# Reading a nanobody interface with a DinI family protein

The target was a DinI family protein, or possibly one domain of it. The site lay mainly along a helix, with neighbouring strands and loops contributing, and the binder was a 116-residue nanobody (VHH). All structures and binding outcomes here were computed from models, and none was measured.

Target sequence: MRIEISIAKEKISKMPKGSTEALKQEMTRRVSKRYDDVEVIVKSASNDGLSVFRVTDKDEAKAFVQETLQDTWENADDWFVQ

Starting nanobody: QVQLVESGGGLVQPRGSLRLSCAASGFSVRLARMSWYRQAPGKEREMVSTIFSTDGRTNYSDSVKGRFTISRDNAKNTVYLHMNSLKPEDTAVYYCNADSFFNNPWGQGTQVTVSS

This is the structural model for those sequences.
């Protein structure tokens, strides 16, 4: 499974240093509980986005990853120590 | 278009009750951390209550614990604030906010006035 998380440039510029790497690691940790061979890419882009590749159950996998991203995002204090 | 619309504010006597509603469009309240904030005249906006997206756990400010209850109706895409035992100090404009990876909208607010 490959997950690409795009963060809008104006949003990423306001994020704490190291937070994008921490997001990558935490998403990898959480998604790996359910899926094998998880690769997470966090990148700067024009718009926020989420894409999921290399998976057989695409609709189910994307729904799970989207929920996981939201839980991770809204609970940043649980996994990111600045 | 992503939008939040608050309603249910009004004038109420001390120890009275109100229910505020926050109707969302353009996104699902199930996929956002939903919060109520309030701002009294001359004061900074403060958090009142939050409901988390996945497990639905709730947080409250100390000033409203035991009196206010946040709830969510995913089918109606709406969040509520049930306010009981209202005090003059609760007088403020109440705002709904969503915090999601994709969107962070605010509503326009609904006035709550508690007077004798």
């Amino acid at each position: 499974m490959r997950i690409e998380i795009s963060i809008a440039k104006e949003k990423i510029s306001k994020m704490p240093k190291g937070s994008t790497e921490a997001l990558k690691q935490e998403m990898t940790r959480r998604v790996s509980k359910r899926y094998d061979d998880v690769e997470v890419i966090v990148k700067s882009a024009s718009n926020d986005g989420l894409s999921v590749f290399r998976v057989t159950d695409k609709d189910e996998a994307k729904a799970f990853v989207q929920e996981t991203l939201q839980d991770t995002w809204e609970n940043a204090d649980d996994w990111f120590v600045q | 278009q992503v939008q939040l619309v608050e309603s249910g504010g009004g004038l109420v006597q001390p120890r009275g009750s109100l229910r505020l509603s926050c109707a969302a469009s353009g996104f699902s309240v199930r996929l956002a951390r939903m919060s109520w904030y309030r701002q009294a005249p001359g004061k900074e906006r403060e958090m009142v209550s939050t409901i988390f997206s996945t497990d639905g756990r709730t947080n409250y400010s100390d000033s409203v614990k035991g009196r206010f209850t946040i709830s969510r109706d995913n089918a109606k895409n709406t969040v509520y604030l049930h306010m009981n035992s209202l005090k003059p100090e609760d007088t403020a404009v109440y705002y709904c906010n969503a915090d999601s990876f994709f969107n962070n909208p605010w509503g326009q607010g609904t006035q709550v006035t508690v007077s004798s």

Numbering runs sequentially along each chain rather than following an antibody scheme. At the start, the nanobody's CDR1 met target Glu67 and Glu74, CDR2 met Asp71, Glu74 and Asn75, and CDR3 reached Gln70 and a largely hydrophobic patch. Every mutation was made in the nanobody and compared with the parent sequence, meaning the best design up to that point.

## 1. Phe101Asn

Predicted engagement of the target by the Phe101Asn variant waned sharply. In CDR3, Phe101 had packed against target Ile5, Ile7, Leu69 and Trp73, while its backbone hydrogen-bonded to Lys11 and Gln70. With asparagine, no reliable binding pose emerged. A small polar amide was probably a poor substitute for a ring among those hydrophobic side chains.

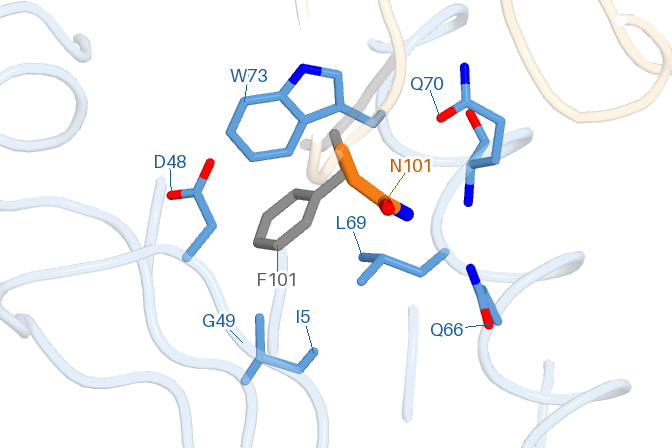
Phe101Asn near target Ile5, Leu69, Gln70 and Trp73, with the old side chain gray, the new one orange and target residues blue. These views use one predicted model apiece and draw its polar contacts as dashes; the text follows the consensus of the predictions, so the two can differ.

## 2. Phe52Arg

The computed effect of Phe52Arg on binding was favorable, and the mutation was carried forward. The CDR2 phenylalanine had rested on target Glu74 and Asn75, whereas arginine only grazed those two and Asp71. Elsewhere, nanobody Phe101 gained packing on target Asp48, and nanobody Arg57 lost its hydrogen bond to Asn75. Positive charge near two carboxylates may have helped, although no salt bridge appeared.

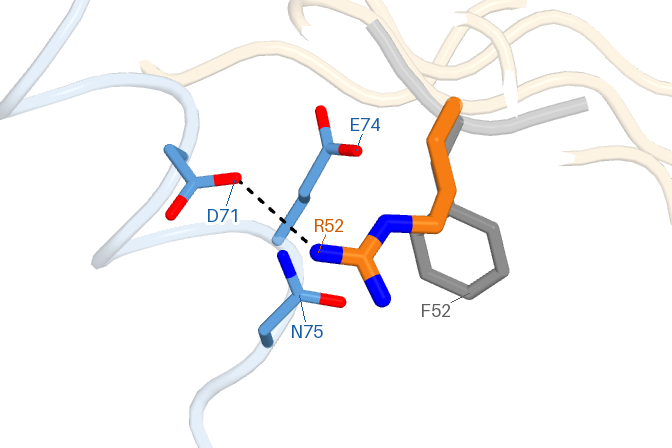
Phe52Arg beside target Asp71, Glu74 and Asn75.

## 3. Arg33Tyr

Carrying Arg33Tyr, the nanobody was predicted to bind worse than the parent sequence. Arg33 in CDR1 had packed on target Glu74 and hydrogen-bonded to it, both from its own backbone and to the glutamate's backbone. Tyrosine kept only the packing, so the lost bonds and positive charge were the likely cost.

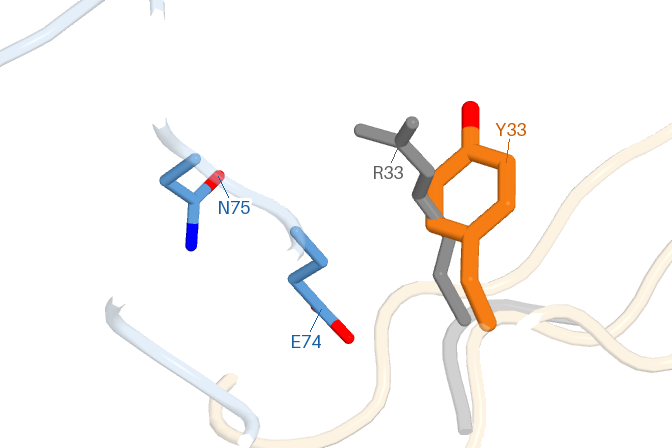
Arg33Tyr with target Glu74 and Asn75.

## 4. Ser53Thr

Relative to the parent sequence, Ser53Thr made the modelled interaction much weaker. Ser53 in CDR2 had hydrogen-bonded to target Glu74 through both backbone and side chain. Threonine retained these bonds and added packing on Gln70 and Glu74, so the contacts did not explain the drop. Its extra methyl may have crowded a tight spot.

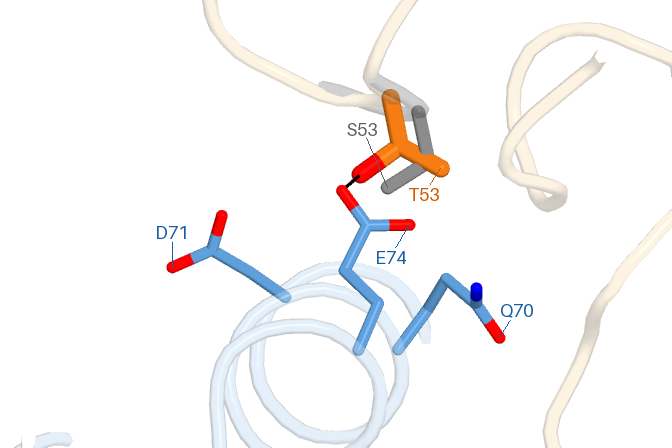
Ser53Thr among target Gln70, Asp71 and Glu74.

## 5. Ala32Asp

Engagement of the target by the Ala32Asp variant fell steeply in the prediction. This CDR1 alanine had only brushed target Gln70 and Glu74, yet aspartate left the complex without a dependable pose. A larger, negative side chain next to Glu74 plausibly brought repulsion or crowding.

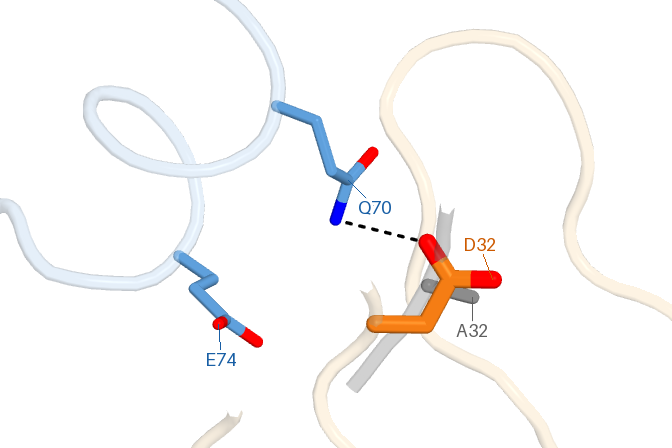
Ala32Asp next to target Gln70 and Glu74.

## 6. Phe101Tyr

The predicted effect of Phe101Tyr on binding was highly detrimental. Tyrosine kept the backbone bonds and the packing on target Asp48, Leu69 and Trp73, and gained a hydrogen bond to the backbone of Ser6. However, it lost contact with Ile5 and Ile7. Together with the asparagine result, this suggested that the patch preferred a wholly nonpolar side chain.

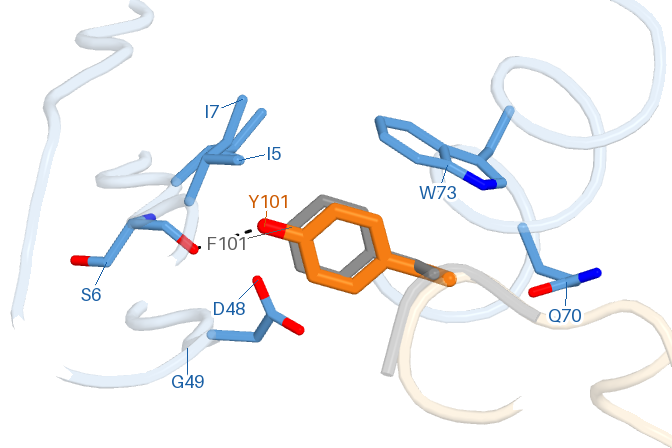
Phe101Tyr with target Ile5, Ser6, Ile7 and Trp73.

## 7. Ser53Ile

With Ser53Ile, the nanobody was expected to bind far worse than the parent sequence. Serine's hydrogen bonds to target Glu74 gave way to a model with no trustworthy pose. Isoleucine lacks a hydroxyl, but threonine had one and also fared badly, so their shared bulk and branching near the backbone seemed the likelier problem.

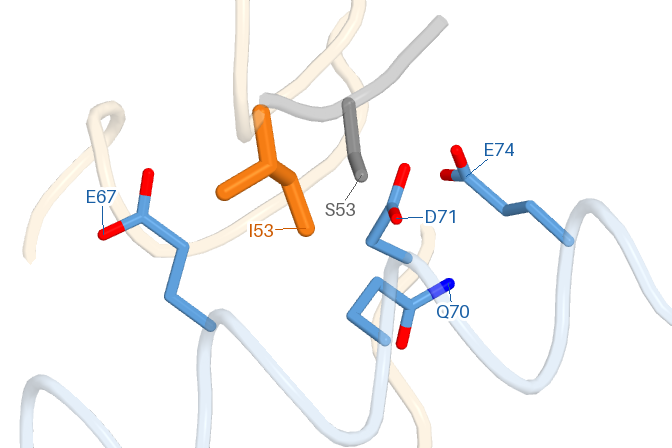
Ser53Ile near target Glu67, Gln70, Asp71 and Glu74.

## 8. Ser100Asp

Compared with the parent sequence, Ser100Asp made the predicted interaction much weaker. The CDR3 serine had made only glancing contact with target Gln70 and Trp73, and the aspartate variant could not be placed with confidence. Added negative charge may have suited this acidic helix poorly, or disturbed the loop beside nanobody Phe101.

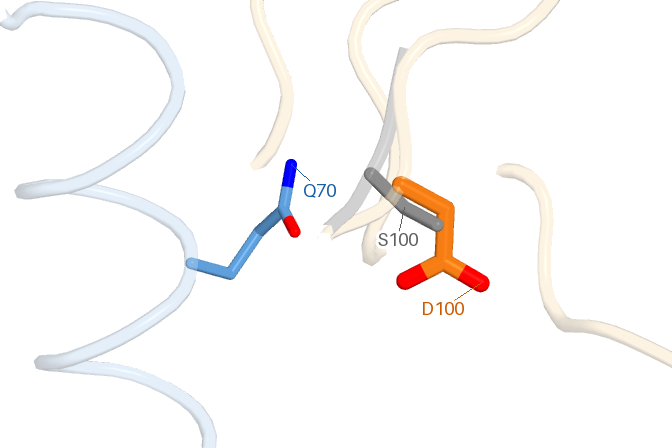
Ser100Asp beside target Gln70.

## 9. Phe102Tyr

Modelled engagement of the target by the Phe102Tyr variant intensified, and it joined Phe52Arg in the parent sequence. Phe102 in CDR3 had packed on target Asp48 and Gly49, while tyrosine packed on Asp48 alone. A contact between nanobody Leu31 and target Gln66 also disappeared. These losses did not account for the gain, though a hydroxyl may have suited the polar surroundings.

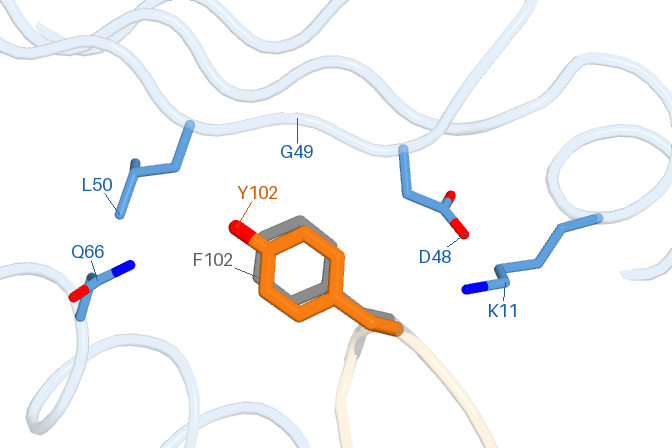
Phe102Tyr near target Lys11, Asp48, Gly49 and Leu50.

## 10. Leu31Val

The computed effect of Leu31Val on binding was strongly detrimental. Leu31 in CDR1 had lain against target Glu67, and valine yielded no convincing pose. The shorter side chain, branched closer to the backbone, may have missed that contact or altered the loop's shape.

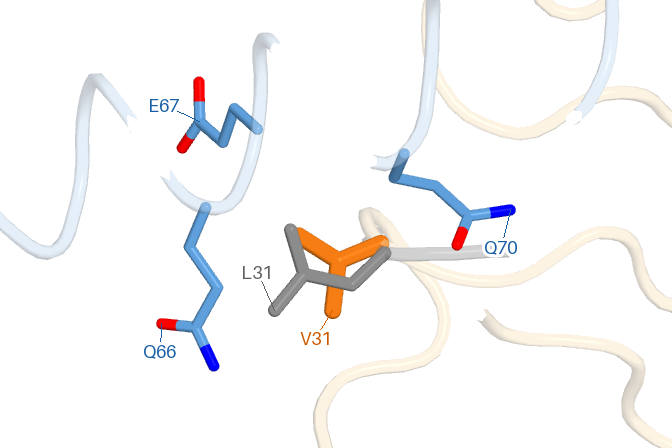
Leu31Val with target Gln66, Glu67 and Gln70.

## 11. Arg33Glu

Carrying Arg33Glu, the nanobody was predicted to bind much worse than the parent sequence. Arginine had gripped target Glu74 through packing and hydrogen bonds, whereas glutamate gave no reliable bound arrangement. Reversing the charge probably set one carboxylate against another, besides removing arginine's hydrogen-bond donors.

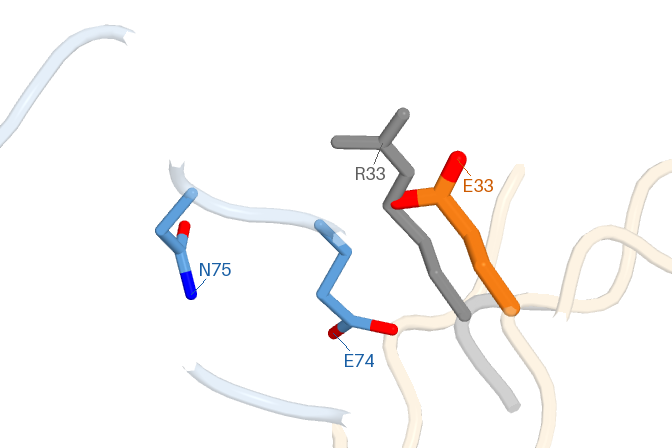
Arg33Glu beside target Glu74 and Asn75.

## 12. Thr54Tyr

Relative to the parent sequence, Thr54Tyr made the modelled interaction weaker. By this stage, the CDR2 threonine was only skimming target Glu67 and Asp71. Tyrosine packed on both but formed no hydrogen bond. Covering acidic groups without a polar partner may have cost more than the packing returned.

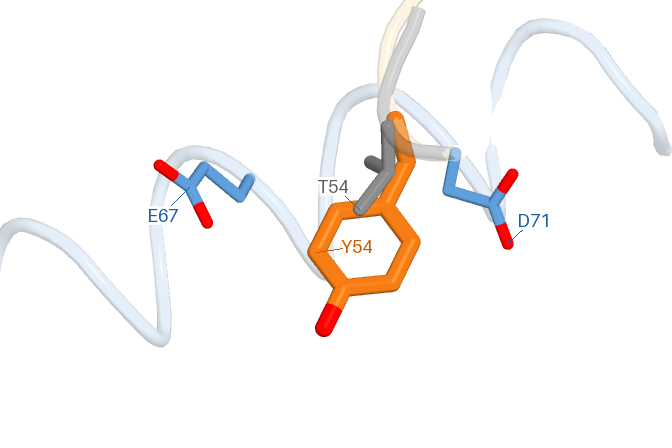
Thr54Tyr with target Glu67 and Asp71.

## 13. Thr54Arg

Predicted engagement of the target by the Thr54Arg variant increased, so it became the parent sequence, retaining Phe52Arg and Phe102Tyr. Where threonine had made little contact, arginine hydrogen-bonded to target Thr68 and packed on Thr68 and Asp71. Since tyrosine had also added packing, the hydrogen bond and positive charge probably made the difference.

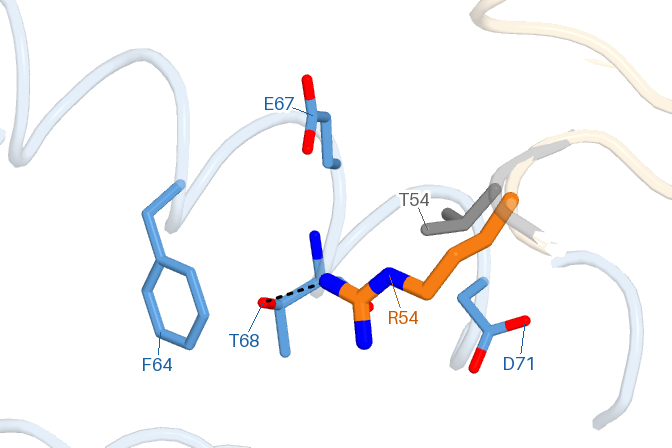
Thr54Arg near target Phe64, Glu67, Thr68 and Asp71.

## 14. Tyr102Phe

The expected effect of Tyr102Phe on binding was detrimental. This CDR3 reversion kept the packing on target Asp48 and restored that on Gly49, so contacts again failed to explain the result. Still, tyrosine had now been preferred both with and without nanobody Arg54, which pointed to a benefit from its hydroxyl.

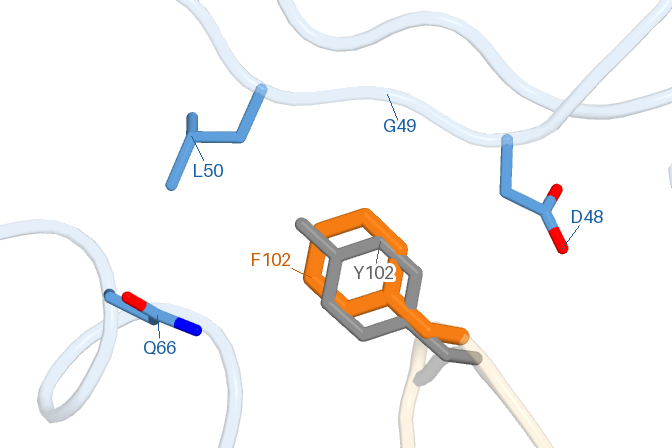
Tyr102Phe near target Asp48, Gly49, Leu50 and Gln66.

## 15. Arg33Phe

With Arg33Phe, the nanobody bound far worse than the parent sequence in the prediction. Like tyrosine, phenylalanine still packed on target Glu74 but lost the hydrogen bonds. All the replacements tried here lacked arginine's positive charge and guanidinium group, which apparently mattered more than bulk.

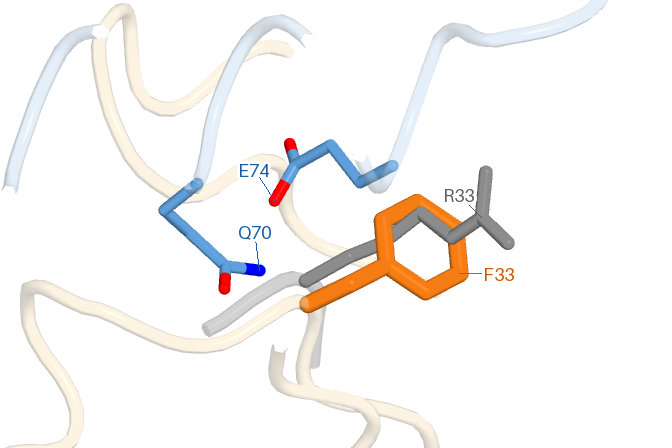
Arg33Phe with target Gln70 and Glu74.

## 16. Leu31Tyr

Against the parent sequence, Leu31Tyr made the computed interaction weaker. Tyrosine kept leucine's packing on target Glu67 and added Gln66, so no lost contact explained the decline. With both a smaller and a larger residue faring worse, leucine's particular shape seemed to fit best.

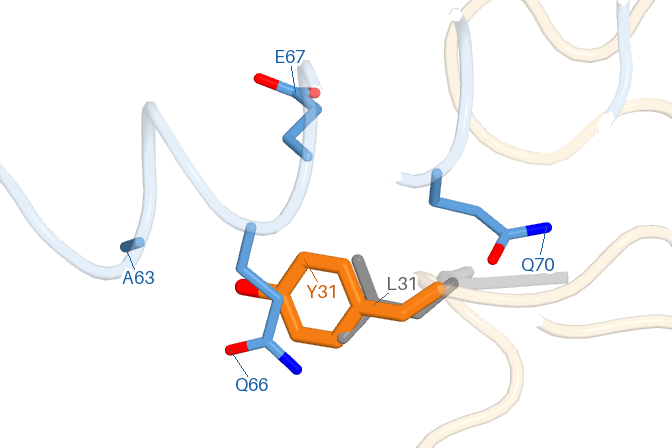
Leu31Tyr near target Ala63, Gln66, Glu67 and Gln70.

## The resulting design and the target's preferences

The best design overall was variant 13, combining Phe52Arg, Thr54Arg and Phe102Tyr. It was predicted to bind far better than the starting nanobody, with a confidently modelled interface.

Final nanobody: QVQLVESGGGLVQPRGSLRLSCAASGFSVRLARMSWYRQAPGKEREMVSTIRSRDGRTNYSDSVKGRFTISRDNAKNTVYLHMNSLKPEDTAVYYCNADSFYNNPWGQGTQVTVSS

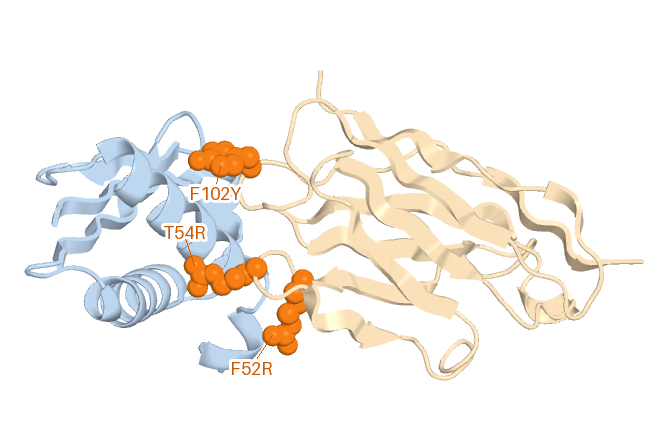
The whole final complex, with the target pale blue, the nanobody pale orange and side chains that differ from the start as orange spheres.

The predictions favored positive charge and hydrogen-bond donors along the target's acidic helix. Nanobody Arg33 and a small Ser53 held target Glu74, Arg54 reached Thr68 and Asp71, and Arg52 sat near the acidic residues. Target Glu67 was met by nanobody Leu31 and a salt bridge from Arg30, although position 30 was never varied.

In CDR3, they favored phenylalanine at 101 against target Ile5, Ile7, Leu69 and Trp73, and tyrosine at 102 beside Asp48. The backbone of nanobody Phe101 bonded to target Lys11 and Gln70, and that of Asp99 to Gln70.

The predictions argued against introducing acidic residues at nanobody positions 32, 33 and 100, aromatics at 31, 33 and 54, valine at 31, branched side chains at 53 and polar groups at 101. Extra packing alone was a poor guide, and matching each side chain's charge and shape to its part of the target appeared to matter more.